Engineer: A methionine flanked by acidic side chains marks this site on our target, the integrase from Enterococcus cecorum. The binder is a nanobody, numbered sequentially rather than by an antibody scheme.

Target: MLIKKSEFLRRYGPRDTPMSPSTYHRRMKALKETPFFSDAYQEVTSNEVYIDTEMYDEYIRWRSHNRRKGTKYIEPLEWLKGVRK

Starting nanobody: EVQLVESGGGLVQPGGSLRLSCAASGFTSDDSIESWVRQAPGKGLEWIGRILGGIYTAYNPSLKSLVTISRDNSKNTLYLQMNSLRAEDTATYYCARGDGSRPINSFDPGDMDYWGQGTTVTVSS

Analyst: Every structure and binding effect here comes from computational prediction, with no laboratory measurement behind it.

Engineer: Compared with the start, do D31A, Y56S, T57I and D108V together improve binding?

Analyst: No, predicted binding declines, and the start remains the running best. Tyr56 in CDR2 originally rests on target Met55 and Leu80, while the other positions make little or no contact. The variant has no reliable placement, plausibly from losing the ring, though this combination cannot isolate that.

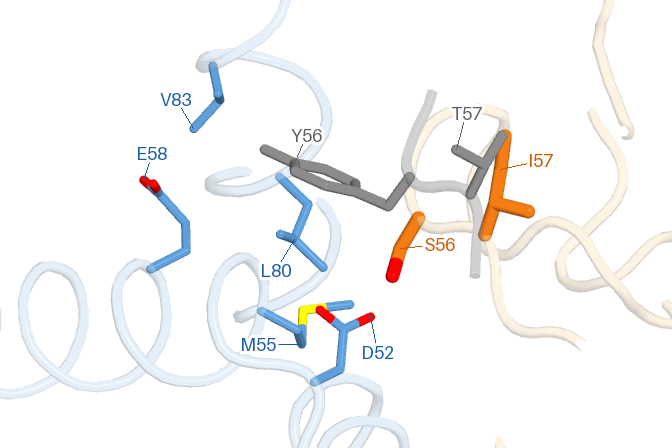
Y56S and T57I near target Asp52, Met55 and Leu80, with old side chains gray, new ones orange and target residues blue. These views use one predicted model apiece and draw its polar contacts as dashes; the text follows the consensus of the predictions, so the two can differ.

Engineer: Does I55Q undermine what the running best does well?

Analyst: No, it is predicted to build on it, and is kept. Ile55 in CDR2 only grazes target Leu80, whereas glutamine lies against target Arg84. A longer, polar side chain may suit that charged tail.

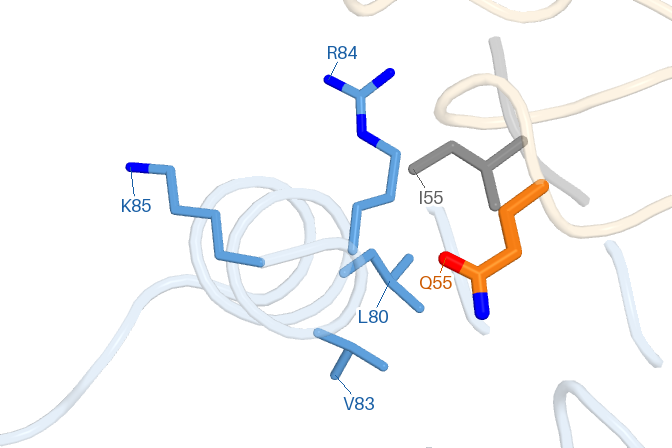
I55Q beside target Leu80 and Arg84.

Engineer: What happens to binding with A58Y?

Analyst: It gets much weaker in the prediction. Ala58 in CDR2 sits against target Leu2, and with tyrosine no convincing complex forms. There is probably too little room for a ring.

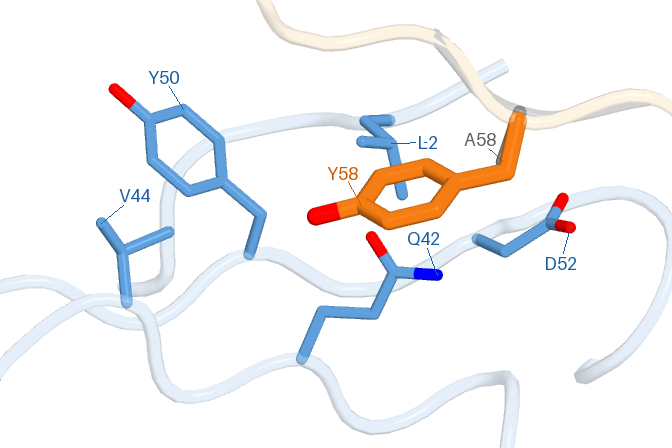
A58Y near target Leu2 and Tyr50.

Engineer: Is R50V worse than the running best?

Analyst: Yes, its computed binding is far worse. Arg50 in CDR2 forms salt bridges with target Asp39 and Asp52 and hydrogen-bonds to the Asp39 backbone. Short, neutral valine supplies none of that, and the placement becomes uncertain.

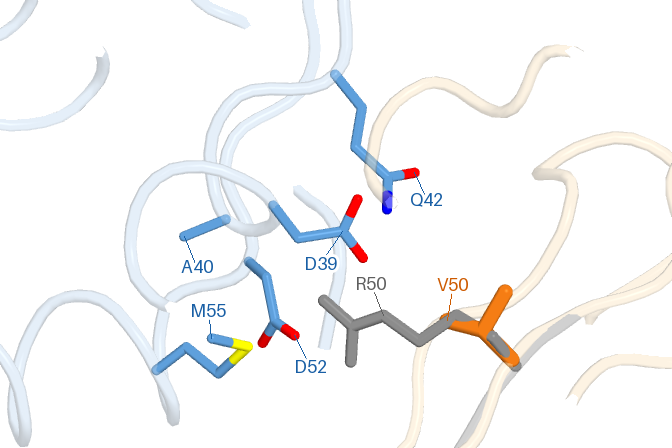
R50V near target Asp39 and Asp52.

Engineer: Does Y56S alone make it bind better?

Analyst: No, it is expected to bind much worse. Binder Tyr56 now covers target Glu54, Met55, Glu58 and Leu80. Serine keeps a hydroxyl but yields no dependable complex, suggesting the ring matters.

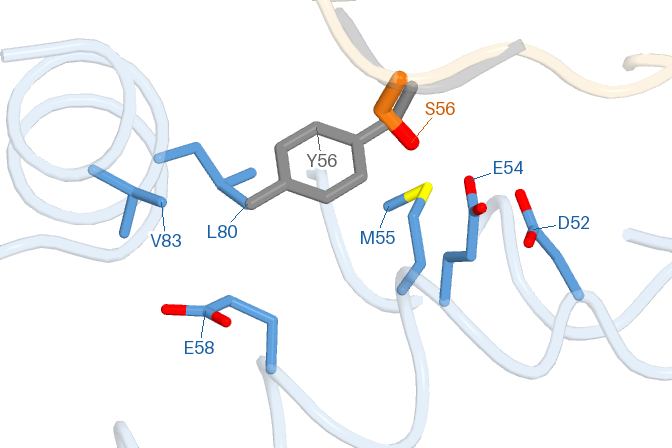
Y56S beside target Met55, Glu58 and Leu80.

Engineer: Would R50P hurt how the binder sticks?

Analyst: Yes, it is predicted to hurt badly, leaving no clear binding mode. Proline cannot pair with target Asp39 and Asp52 as arginine does, and may distort the binder's strand.

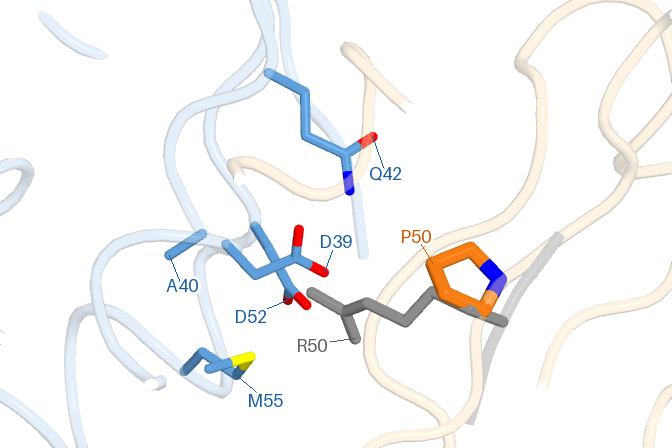
R50P near target Asp39 and Asp52.

Engineer: Against the running best, do D31N and Y56E improve binding?

Analyst: No, modelled binding declines sharply, with no settled placement. Asp31 in CDR1 forms a salt bridge with target Lys81, which asparagine cannot. Y56E trades the ring for a negative charge beside target Glu54 and Glu58. Either could contribute.

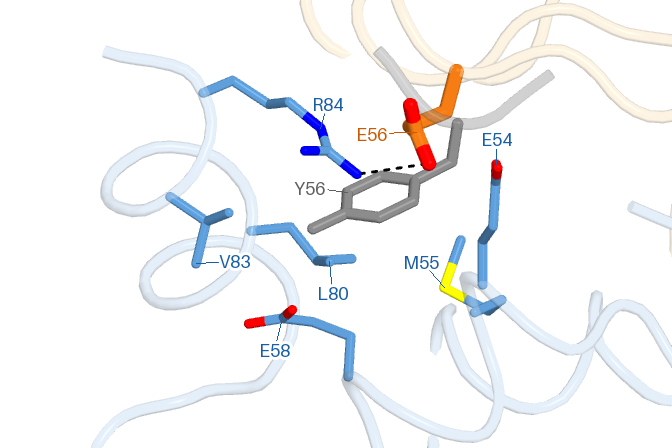
Y56E beside target Glu54, Met55 and Glu58.

Engineer: Does N105G undermine the running best?

Analyst: Yes, severely in the prediction, and the complex becomes unreliable. Asn105 in CDR3 only brushes target Asp39 here, so contacts don't explain this. Glycine may loosen the loop.

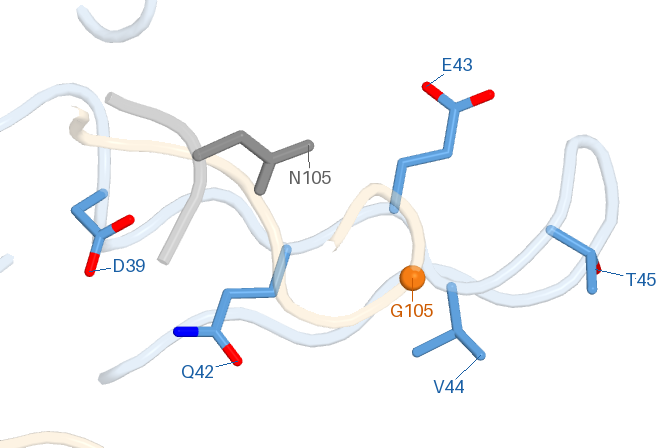
N105G near target Asp39 and Glu43.

Engineer: What happens with R50H and G53R?

Analyst: Predicted binding gets far weaker, with no credible placement. Histidine is shorter than arginine and mostly neutral, so it probably cannot bridge target Asp39 and Asp52. Binder Gly53 hydrogen-bonds through its backbone to target Arg84, which another arginine might repel. The effects cannot be separated.

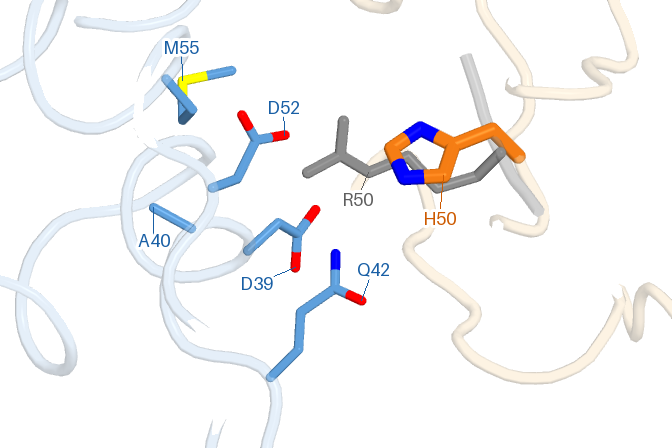
R50H near target Asp39 and Asp52.

Engineer: Is the R102Y variant worse at binding?

Analyst: Yes, far worse as modelled, with no clear arrangement. Arg102 in CDR3 merely skims target Phe36, so contacts give no explanation.

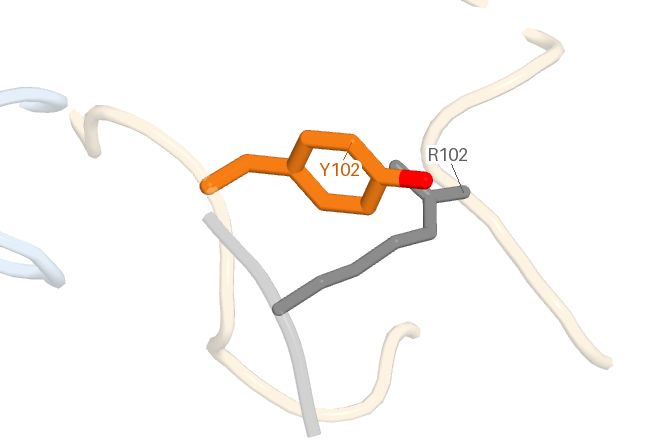
A close-up of R102Y on the binder.

Engineer: Does L52I make it bind better?

Analyst: Yes, predicted binding goes up, and the change is kept. Leu52 in CDR2 contacts target Phe36 and Met55; isoleucine exchanges Phe36 for Asp39. Contacts don't readily explain the gain, since binder Gly53 and Gln55 let go of target Arg84.

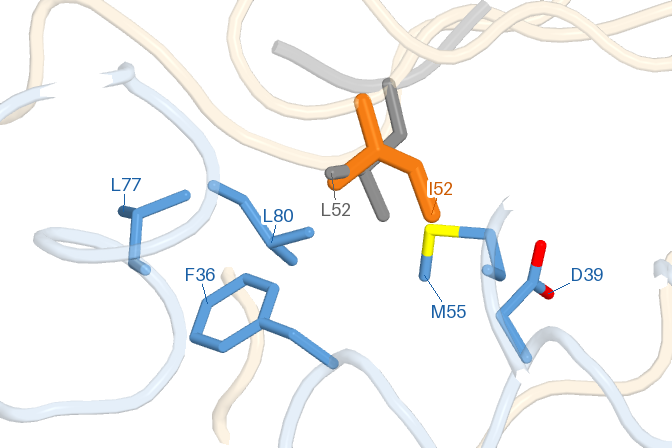
L52I beside target Phe36, Asp39 and Met55.

Engineer: Would D31T, R50T, Y56W and F107S together hurt?

Analyst: Yes, they are predicted to hurt greatly, leaving no reliable complex. They remove the charges paired with target Lys81, Asp39 and Asp52, and the CDR3 ring against target Gln42 and Val44. Losing binder Arg50 may suffice, so tryptophan cannot be judged here.

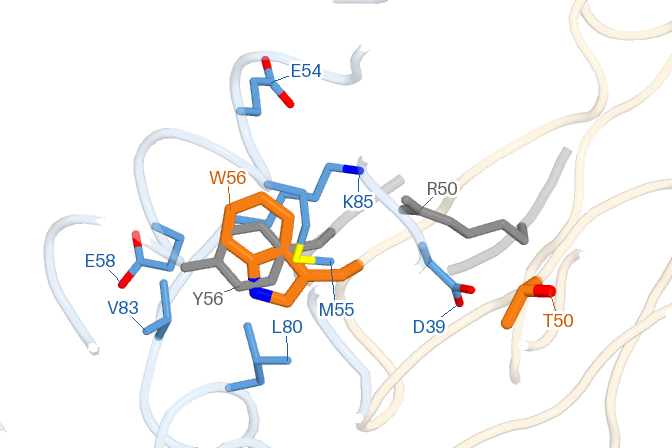
Y56W and R50T near target Asp39, Met55 and Leu80.

Engineer: Compared with the running best, does I52M improve binding?

Analyst: No, computed binding declines. Methionine keeps isoleucine's contacts with target Asp39 and Met55 and adds Phe36, but binder Trp47 leaves target Leu2 and binder Tyr56 stops packing against target Glu58. The longer chain may shift the interface.

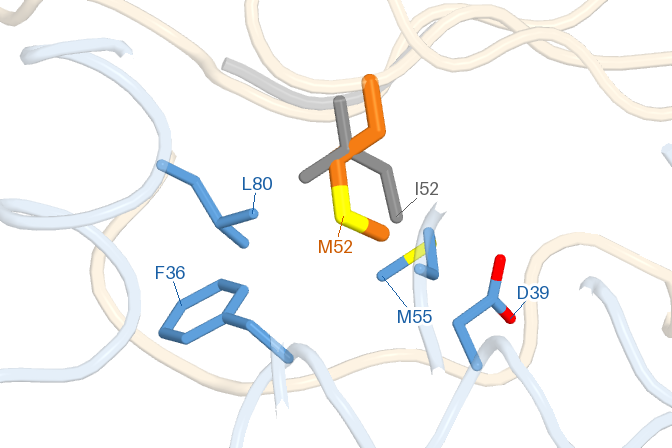
I52M beside target Phe36, Asp39 and Met55.

Engineer: Do D31G and G98A undermine the running best?

Analyst: No, they are predicted to build on it, and both stay. Binder Gly31 gives up the salt bridge to target Lys81, and position 98 in CDR3 has no steady contact either way. Binder Arg50 and Ser106 gain hydrogen bonds to target Asp39, suggesting an indirect benefit from either change or both.

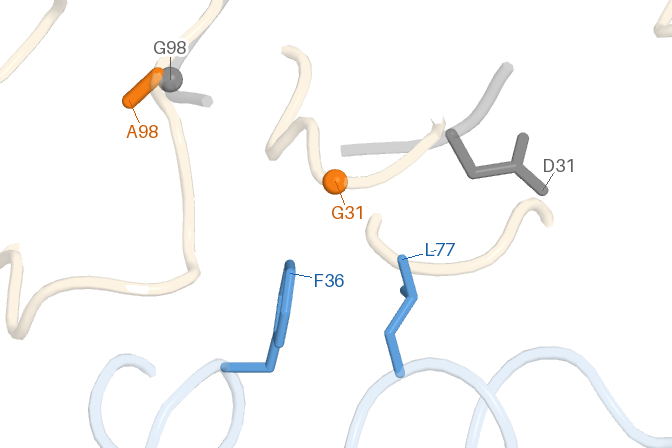
D31G and G98A with target Phe36 and Leu77.

Engineer: What happens with G31E, Y59H, G100R and S106N?

Analyst: Modelled binding gets much weaker. Ser106 in CDR3 hydrogen-bonds to target Asp39 and Gln42, while asparagine holds only Gln42. Binder Glu31 meets target Leu77, and binder His59 and Arg100 hardly engage. Binder Arg50 loses its salt bridge to target Asp39, a plausible cause that no single change can be blamed for.

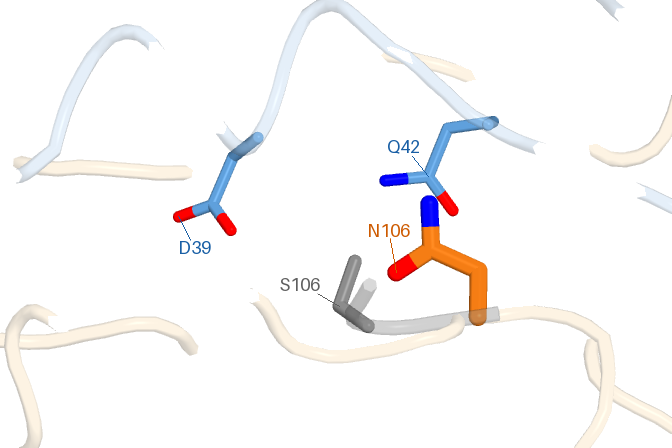
S106N beside target Asp39 and Gln42.

Engineer: Is the variant with G31L, I52L, Y56W and D108N worse?

Analyst: No, it is predicted to be better, and all four carry forward. Binder Trp56 keeps tyrosine's partners, reaches target Val83 and Lys85, and hydrogen-bonds to the backbone of target Leu80. Binder Leu52 returns to target Phe36, while binder Leu31 and Asn108 make little or no contact. The larger ring may help, but is not tested alone.

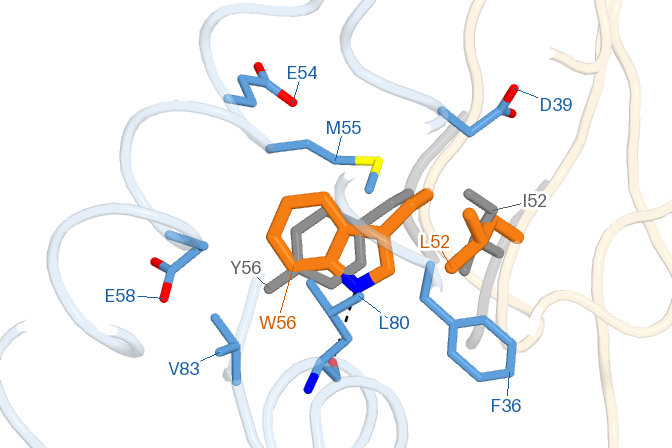
Y56W and I52L near target Phe36, Met55, Leu80 and Val83.

Engineer: Does L31Y make it bind better?

Analyst: No, predicted binding stays about the same, so leucine remains. Binder Leu31 grazes target Leu77, and tyrosine leans on target Lys81, apparently a contact worth little.

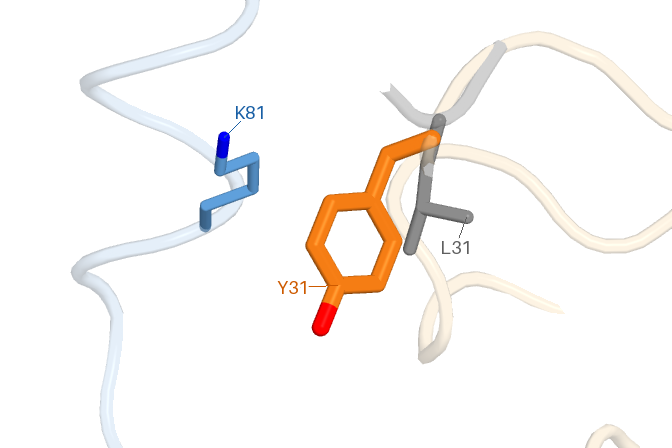
L31Y beside target Lys81.

Engineer: Would S106L hurt?

Analyst: No real effect is expected, and serine stays. Leucine loses the hydrogen bonds to target Asp39 but packs against target Gln42 and bonds to it through the backbone, perhaps an even trade.

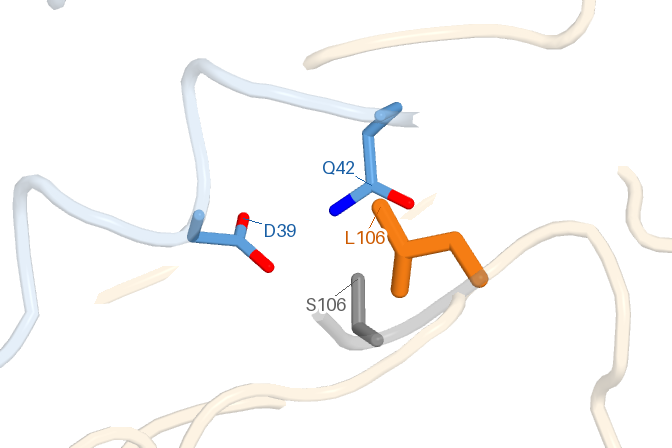
S106L beside target Asp39 and Gln42.

Engineer: Against the running best, does W56E improve binding?

Analyst: No, predicted binding falls steeply, with no trustworthy placement. Glutamate probably cannot cover target Met55, Leu80 and Val83 as tryptophan does, and may repel target Glu54 and Glu58.

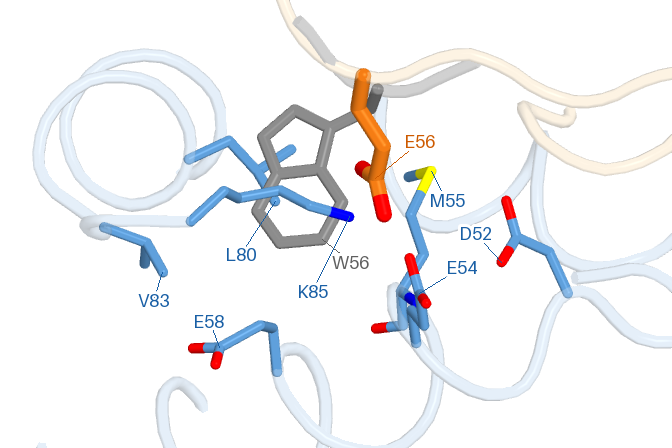
W56E beside target Glu54, Met55, Glu58 and Leu80.

Engineer: Which design is best overall?

Analyst: The one carrying D31L, I55Q, Y56W, G98A and D108N, predicted to bind far better than the start, with a confidently modelled interface.

Final nanobody: EVQLVESGGGLVQPGGSLRLSCAASGFTSDLSIESWVRQAPGKGLEWIGRILGGQWTAYNPSLKSLVTISRDNSKNTLYLQMNSLRAEDTATYYCARADGSRPINSFNPGDMDYWGQGTTVTVSS

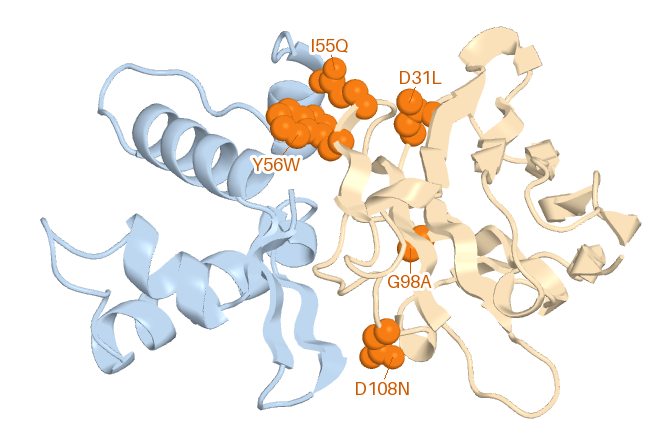
The final complex, with the target pale blue, the binder pale orange and changed side chains as orange spheres.

Engineer: What does this target want from a binder?

Analyst: The predictions favor arginine at binder position 50, bridging target Asp39 and Asp52, and a large aromatic at 56, covering target Met55 and Leu80. Elsewhere on the binder they favor leucine or isoleucine at 52, glutamine at 55 and small alanine at 58. In CDR3, Ser106 and Phe107 engage target Asp39, Gln42 and Val44, and binder Arg102 and Asn105 seem worth keeping. Binder positions 31 and 106 tolerate some variety. The predictions argue against replacing binder Arg50, or placing a small or acidic residue at 56, methionine at 52 or a bulky ring at 58.